# Shaping a minibinder for a LUD domain

The starting design is a 92-residue minibinder that rests its first helix, the following loop and its third helix against a LUD domain-containing protein from Candidatus Marinimicrobia. Its second helix adds a salt bridge. All structures and binding effects here are computed, not observed.

Target: MASLTEQFIIEAEAVHSVVHAIRREALEETIRLLVENVAPEKIFRSTLGLRIDRSSLAKMEIGISTMLAGIADTGSLIVDLSSPDHLVSLLPTRHIAILHESNLYATLSEFLMSPAAPLRYTQITGPSKTADIEKILVYGAHGPVRLDIVLIQN

Starting binder and initial lead: GEEKRKEIIEAYADMNTAIHRIAKKYGFGAHEQDVSYHRPGIKEGGPNLKPKYDRLKELYDKFKDEADDEKMKYLLEQIESFLEIMKPLLNV

Predicted complex (target, then binder):
């Protein structure tokens, strides 16, 4: 029987996310390697208190953000929309999503019934493969074309 | 109260999961707010999605005025928006 983590990895890879399962101590080195060929001014990492306007964020090559949760049975990520940095997950060309193993849930229903459920969220399942003009109505852009998930195991 | 809350969450999650598995079948990502990413897949999967839509719509109509906390209120608003997006795609 697959563990929760194993199920998440299988499903996320099936929808073309790239999963990097690591120990916490390897996080910064993993990020460094993922971004090493990109100019620092094209990278925005959602950390404490930094602000960036929407137009500048849309020009970033890489957005780095921490996910509220992962949903194992669809390989999906949960973004807290009440967070001021939620657009970091949506607007840059590439997304590096940091996800803690302790925040995995088996199903969306289990997550929504948990104390962790936020007031507002969105669900991301894999990278965008094409631009779709109907999507522009919600975000003004398509989603990232590449999704790297840095899964921190304890 | 709590039984109705669980029931609508499960119905919403059931339909949400079905849509995200269409993304898997077509090899595309899906963002919950923009199910139109998978418009061709939604049309192909329509007969299998319609009973789930009908169930969620039935529960939404019964529960929409019974929200007793802010999380449930916001979830019902999200379900309402989801149902409105899906309605023309499923021809309901």
């Amino acid at each position: 029987m697959a563990s929760l983590t194993e199920q998440f990895i299988i499903e996320a890879e099936a929808v073309h996310s790239v999963v990097h399962a690591i120990r916490r101590e390897a996080l910064e080195e993993t990020i460094r390697l993922l971004v090493e060929n990109v100019a620092p001014e094209k990278i925005f990492r959602s950390t404490l208190g930094l602000r960036i306007d929407r137009s500048s964020l849309a020009k970033m090559e890489i957005g780095i953000s921490t996910m509220l949760a992962g949903i194992a049975d669809t390989g999906s990520l949960i973004v807290d929309l009440s967070s001021p940095d939620h657009l970091v997950s949506l607007l840059p060309t590439r997304h590096i999503a940091i996800l803690h193993e302790s925040n995995l849930y088996a199903t969306l229903s289990e997550f929504l019934m948990s104390p962790a459920a936020p007031l507002r969220y969105t669900q991301i399942t894999g990278p965008s493969k094409t631009a779709d003009i109907e999507k522009i109505l919600v975000y003004g852009a398509h989603g990232p074309v590449r999704l790297d998930i840095v899964l921190i195991q304890n | 109260g709590e039984e109705k809350r669980k029931e609508i969450i499960e119905a919403y999650a059931d339909m949400n999961t079905a849509i995200h598995r269409i993304a898997k079948k077509y090899g595309f990502g899906a963002h919950e707010q923009d199910v139109s990413y998978h418009r061709p897949g939604i049309k192909e999967g329509g007969p299998n999605l319609k009973p789930k839509y009908d169930r969620l719509k039935e529960l939404y109509d019964k529960f929409k005025d019974e929200a007793d906390d802010e999380k449930m209120k916001y979830l019902l608003e999200q379900i309402e928006s989801f149902l409105e997006i899906m309605k023309p795609l499923l021809n309901v």

## The helical faces and the loop

What does E10A+A13P+G27N+E70F do, given that Ala13 sits against target Leu108 and Ser109, Glu70 meets target Leu119, and the others only graze the surface? It is predicted to be severely damaging. No reliable pose emerges, perhaps because proline disrupts the first helix, though its effect is not isolated.

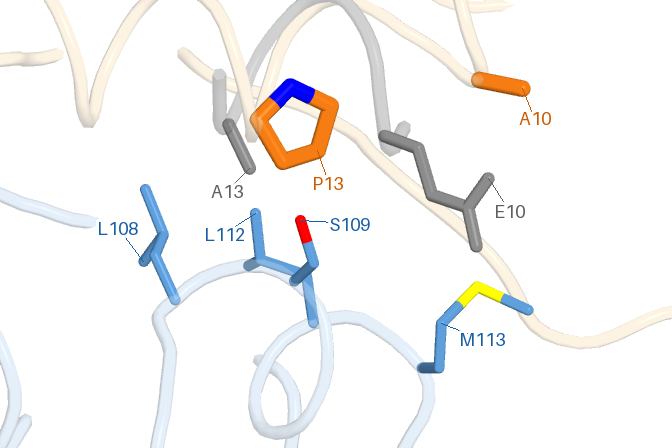
A13P and E10A near target Leu108, Ser109, Leu112 and Met113, with old side chains gray, new ones orange and target residues blue. Only one of the repeated predictions is pictured each time, with dashes for its possible hydrogen bonds; a bond that most other predictions lack is treated as absent in the text.

What about H31L+K71I+Y74D+L75V? His31 touches target Leu90, Ile124 and Gly143, Lys71 and Tyr74 share target Leu119, and Leu75 has no steady partner. This set is predicted to be very damaging. The binder shifts and none of the new residues holds a contact, suggesting that the third helix has lost its footing.

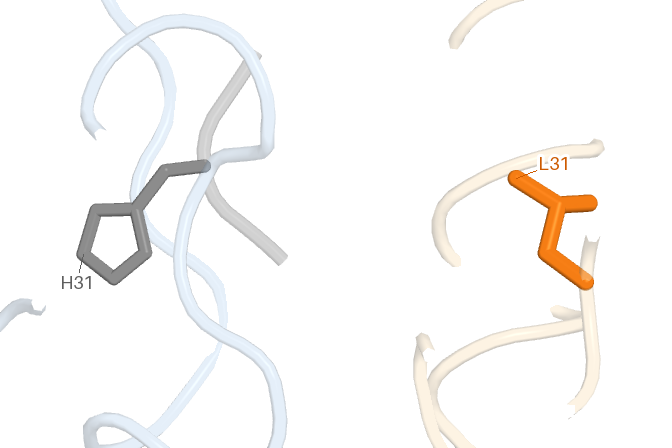
H31L, with the old binder overlaid on the new pose.

How does H20R+H31N fare, changing His31 along with His20, which lies against target Thr74, Gln123 and Thr125? The pair is predicted to be advantageous and becomes the current lead. Arg20 keeps those contacts, including a hydrogen bond to Thr125, while Asn31 bonds to the backbone of target Thr125 and Gly126. Binder Arg21 also gains a salt bridge to target Glu11. Better polar pairing may explain the gain.

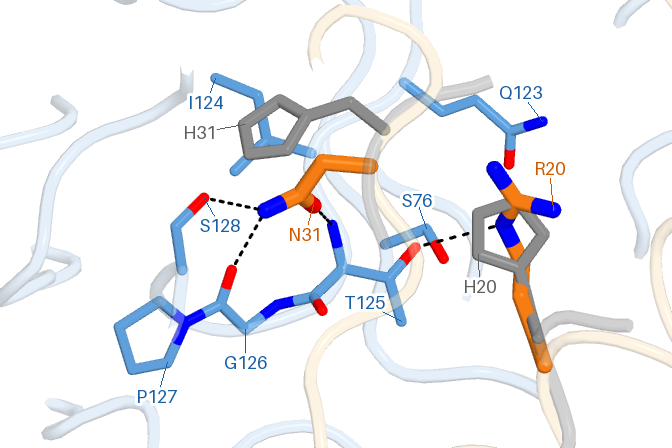
H20R and H31N beside target Gln123, Ile124, Thr125 and Gly126.

## Along the helices

What follows from E10Q+Y12L+A13N+F28M, where the old residues touch target Met113, Leu112, Leu108/Ser109 and Lys129, respectively? The result is predicted to be strongly damaging. Asn13 bonds to the backbone of target Ser109, but Leu12 loses its contact and the binder moves. Crowding at position 13 and the missing ring at 12 are plausible causes.

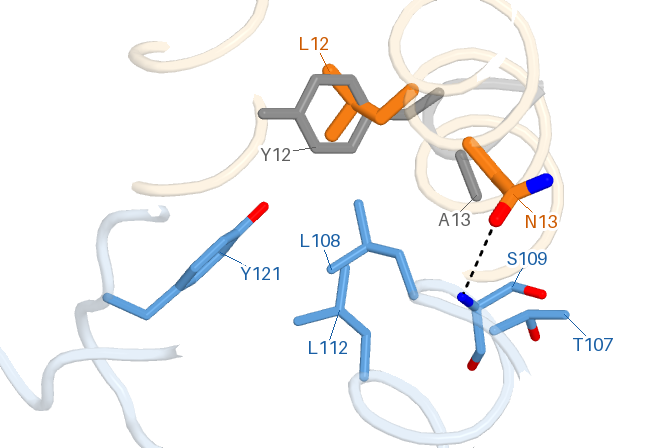
A13N and Y12L near target Leu108, Ser109 and Leu112.

And I9V+N16D+R21H+G45H? Ile9 nestles among target Ser109, Leu112 and Met113, Asn16 bonds to target Gln123, Arg21 engages target Glu11 and Asp73, and Gly45 has no steady contact. Predicted to be advantageous, this design becomes the current lead. Val9 and Asp16 preserve their predecessors' contacts, and binder Arg5 now reaches target Met113. His21 keeps the bond to the Asp73 backbone but loses the salt bridge. These contacts do not clearly explain the improvement.

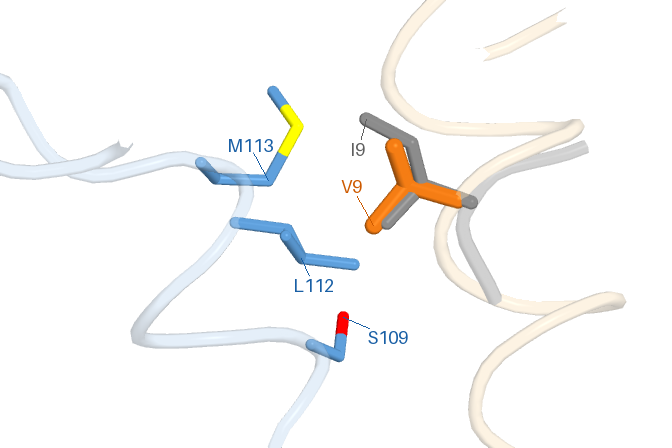
I9V beside target Ser109, Leu112 and Met113.

What happens with I19V+V35I+S36A+Y74A, where only Tyr74 steadily touches the target, at Leu119 and Arg120? The set is predicted to be tolerated, leaving the current lead in place. Ala74 still reaches Leu119, and a new salt bridge from binder Glu77 to target Arg120 may offset the lost ring.

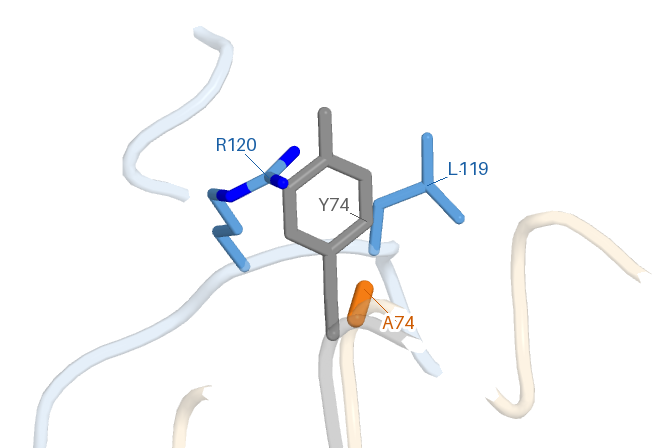
Y74A beside target Leu119 and Arg120.

## The loop and the first helix

How does the loop take G29T+A30G? Gly29 brushes target Val15 and Thr125, and Ala30 pairs backbone to backbone with Thr125. The change is predicted to be neutral and is not kept. Thr29 meets target Val15, Gly126 and Pro127, and Gly30 retains the pairing. Losses elsewhere, including binder Phe28 against target Lys129, may cancel the gains.

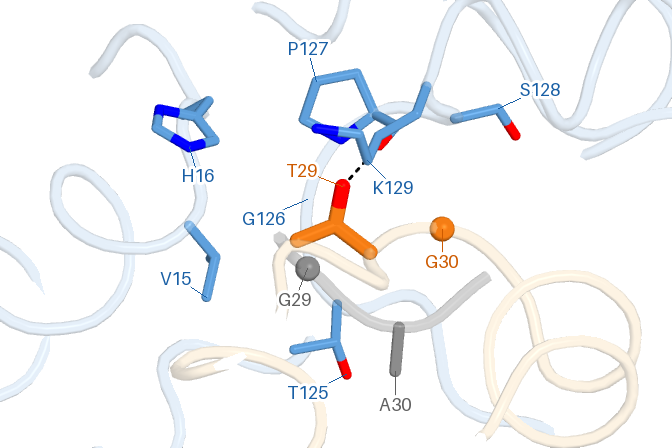
G29T and A30G near target Val15, Thr125, Gly126 and Pro127.

What if Ala30 changes alongside Pro40, which has no steady contact, in A30G+P40R? This is predicted to be tolerated, and the current lead stays. The backbone bond from position 30 to target Thr125 disappears, so it seems dispensable here.

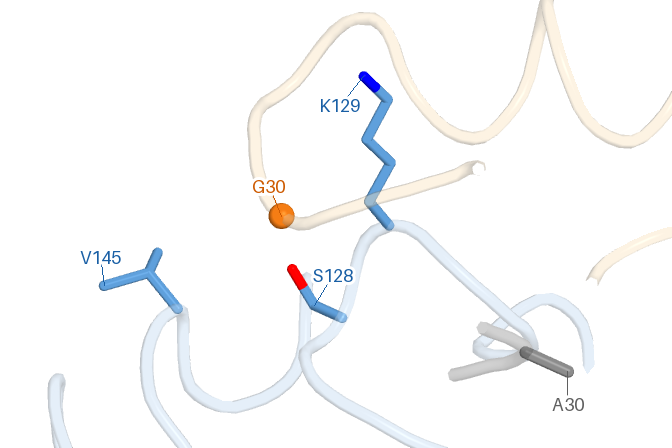
A30G near target Ser128, Lys129 and Val145, with the old binder overlaid on the new pose.

What does Y12R+E32S do, when Tyr12 covers target Leu112 and Glu32 bonds to target Thr122? It is predicted to be highly damaging, with no dependable pose. Charged arginine probably suits leucine poorly, although shortening residue 32 could also matter.

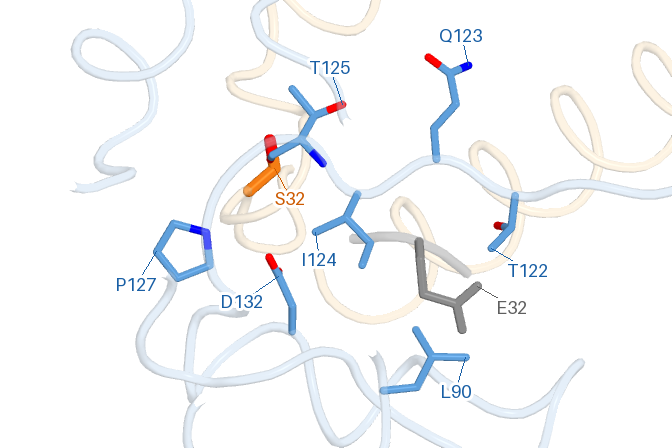
E32S near target Thr122, with the variant overlaid on the earlier pose.

How about E10R+Y12R+E32I+D34W, which also replaces Glu10, grazing target Ser109, and the unengaged Asp34? This too is predicted to be severely damaging. Ile32 finds target His142, but Arg12 leaves target Leu112 and other first-helix contacts fall away. New loop contacts apparently cannot compensate.

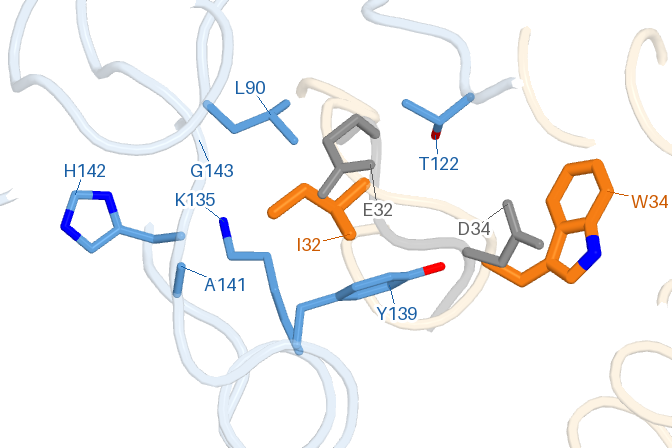
E32I and D34W near target Thr122, Tyr139 and His142.

## Around target Leu108 and Leu112

What comes of R5E+D16Q? Arg5 bonds to the backbone of target Leu112 and leans on Met113, while Asp16 touches target Leu108 and bonds to Gln123. The pair is predicted to be very damaging. Both hydrogen bonds vanish as the binder shifts. Glutamate cannot donate a bond as arginine does, and glutamine may be too long at position 16.

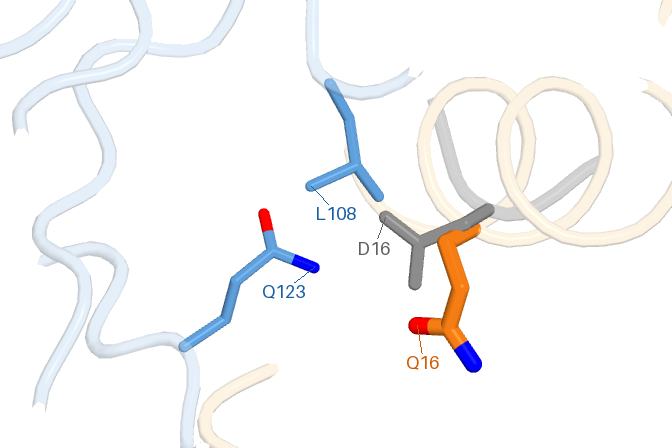
D16Q beside target Leu108 and Gln123.

What of Y12F+P40R, which removes the hydroxyl from the ring on target Leu112 and replaces the unengaged Pro40? It is predicted to be tolerated, without displacing the current lead. Phe12 still covers Leu112 and Arg40 finds no steady partner, suggesting that the ring matters more than its hydroxyl.

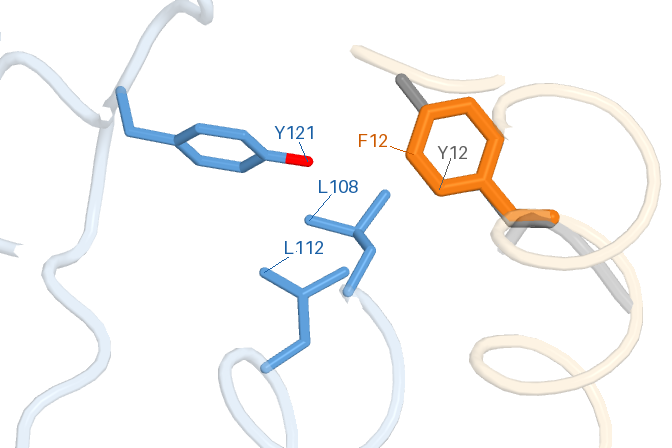
Y12F among target Leu108, Leu112 and Tyr121.

## Around target Asp73, Thr125 and Tyr139

Where does H21K+Q33V+V35S+Q78I take the design? His21 bonds to target Asp73, Gln33 to target Ala141 and Gln78 to target Tyr121, while Val35 lacks a steady contact. The combination is predicted to be damaging. The binder shifts and these hydrogen bonds go, though Val33 touches target Tyr139 and Ile78 stays on Tyr121. Nonpolar contact seems an incomplete replacement.

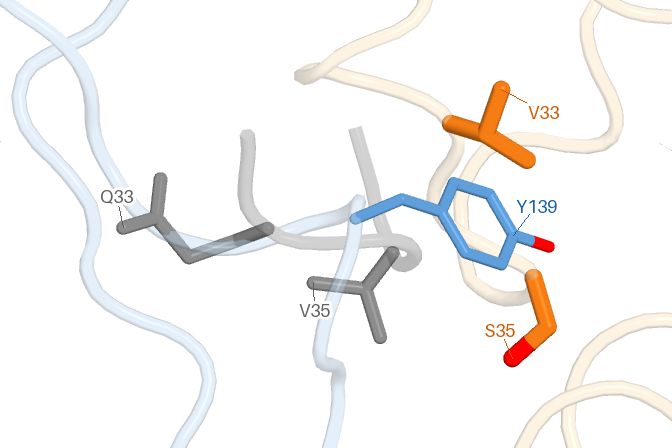
Q33V and V35S near target Tyr139, with the old binder overlaid on the new pose.

What is the effect of R20E+V35L, which reverses the charge facing target Thr74, Gln123 and Thr125 and enlarges the unengaged Val35? It is predicted to be strongly damaging, and no convincing pose forms. The shorter, acidic Glu20 probably cannot reproduce arginine's reach and hydrogen bonding.

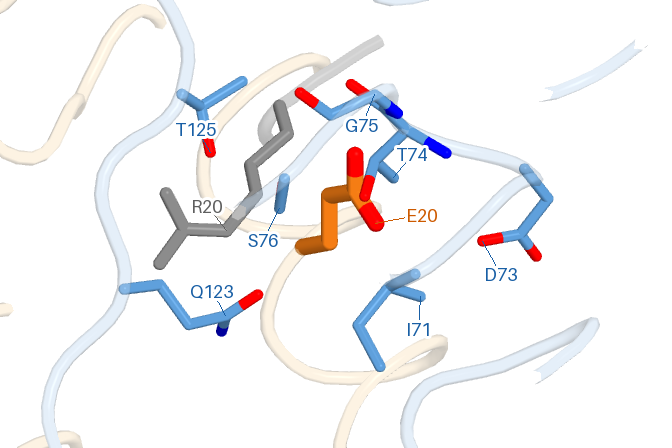
R20E near target Asp73, Thr74, Gln123 and Thr125, with the variant overlaid on the earlier pose.

How does V9Q+R20K+F28Q+E32Y behave, replacing residues whose target partners include Leu112, Thr125, Lys129 and Thr122, respectively? These substitutions are predicted to be severely damaging. With no trustworthy pose the cause is uncertain, but keeping a positive charge at position 20 is not enough in this combination.

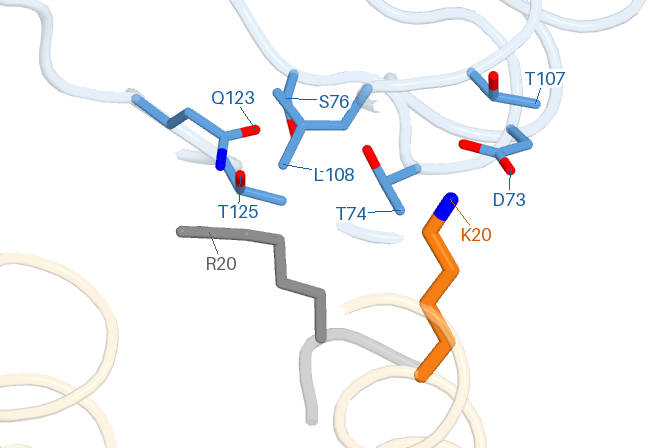
R20K near target Thr74, Gln123 and Thr125, with the variant overlaid on the earlier pose.

## The whole interface

The best design carries H20R+H31N and I9V+N16D+R21H+G45H. It is predicted to be far better than the start, with a confidently modelled interface.

Final binder: GEEKRKEIVEAYADMDTAIRHIAKKYGFGANEQDVSYHRPGIKEHGPNLKPKYDRLKELYDKFKDEADDEKMKYLLEQIESFLEIMKPLLNV

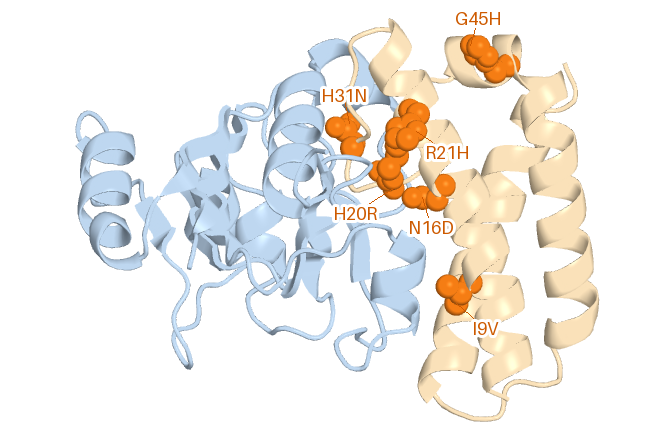
The final complex, with the target pale blue, the binder pale orange and side chains that differ from the start as orange spheres.

What does this target want? The predictions favor a first helix with compact nonpolar residues at 9 and 13 and an aromatic ring at 12, covering target Leu108, Leu112 and Met113. They also favor hydrogen-bonding side chains along that helix: Arg5 to the target's Leu112 backbone, a short Asp or Asn at 16 to Gln123, and Arg20 to Thr125. Elsewhere, they favor polar binder residues at 31 to 33 and 78, and continued contact between the third helix and target Leu119.

Binder positions 29, 30, 40 and 74 allow some variation. The predictions discourage proline or a larger side chain at 13, loss of the ring at 12, and acidic residues at 5, 20 or 74. Because the substitutions come in groups, each of these preferences remains an inference.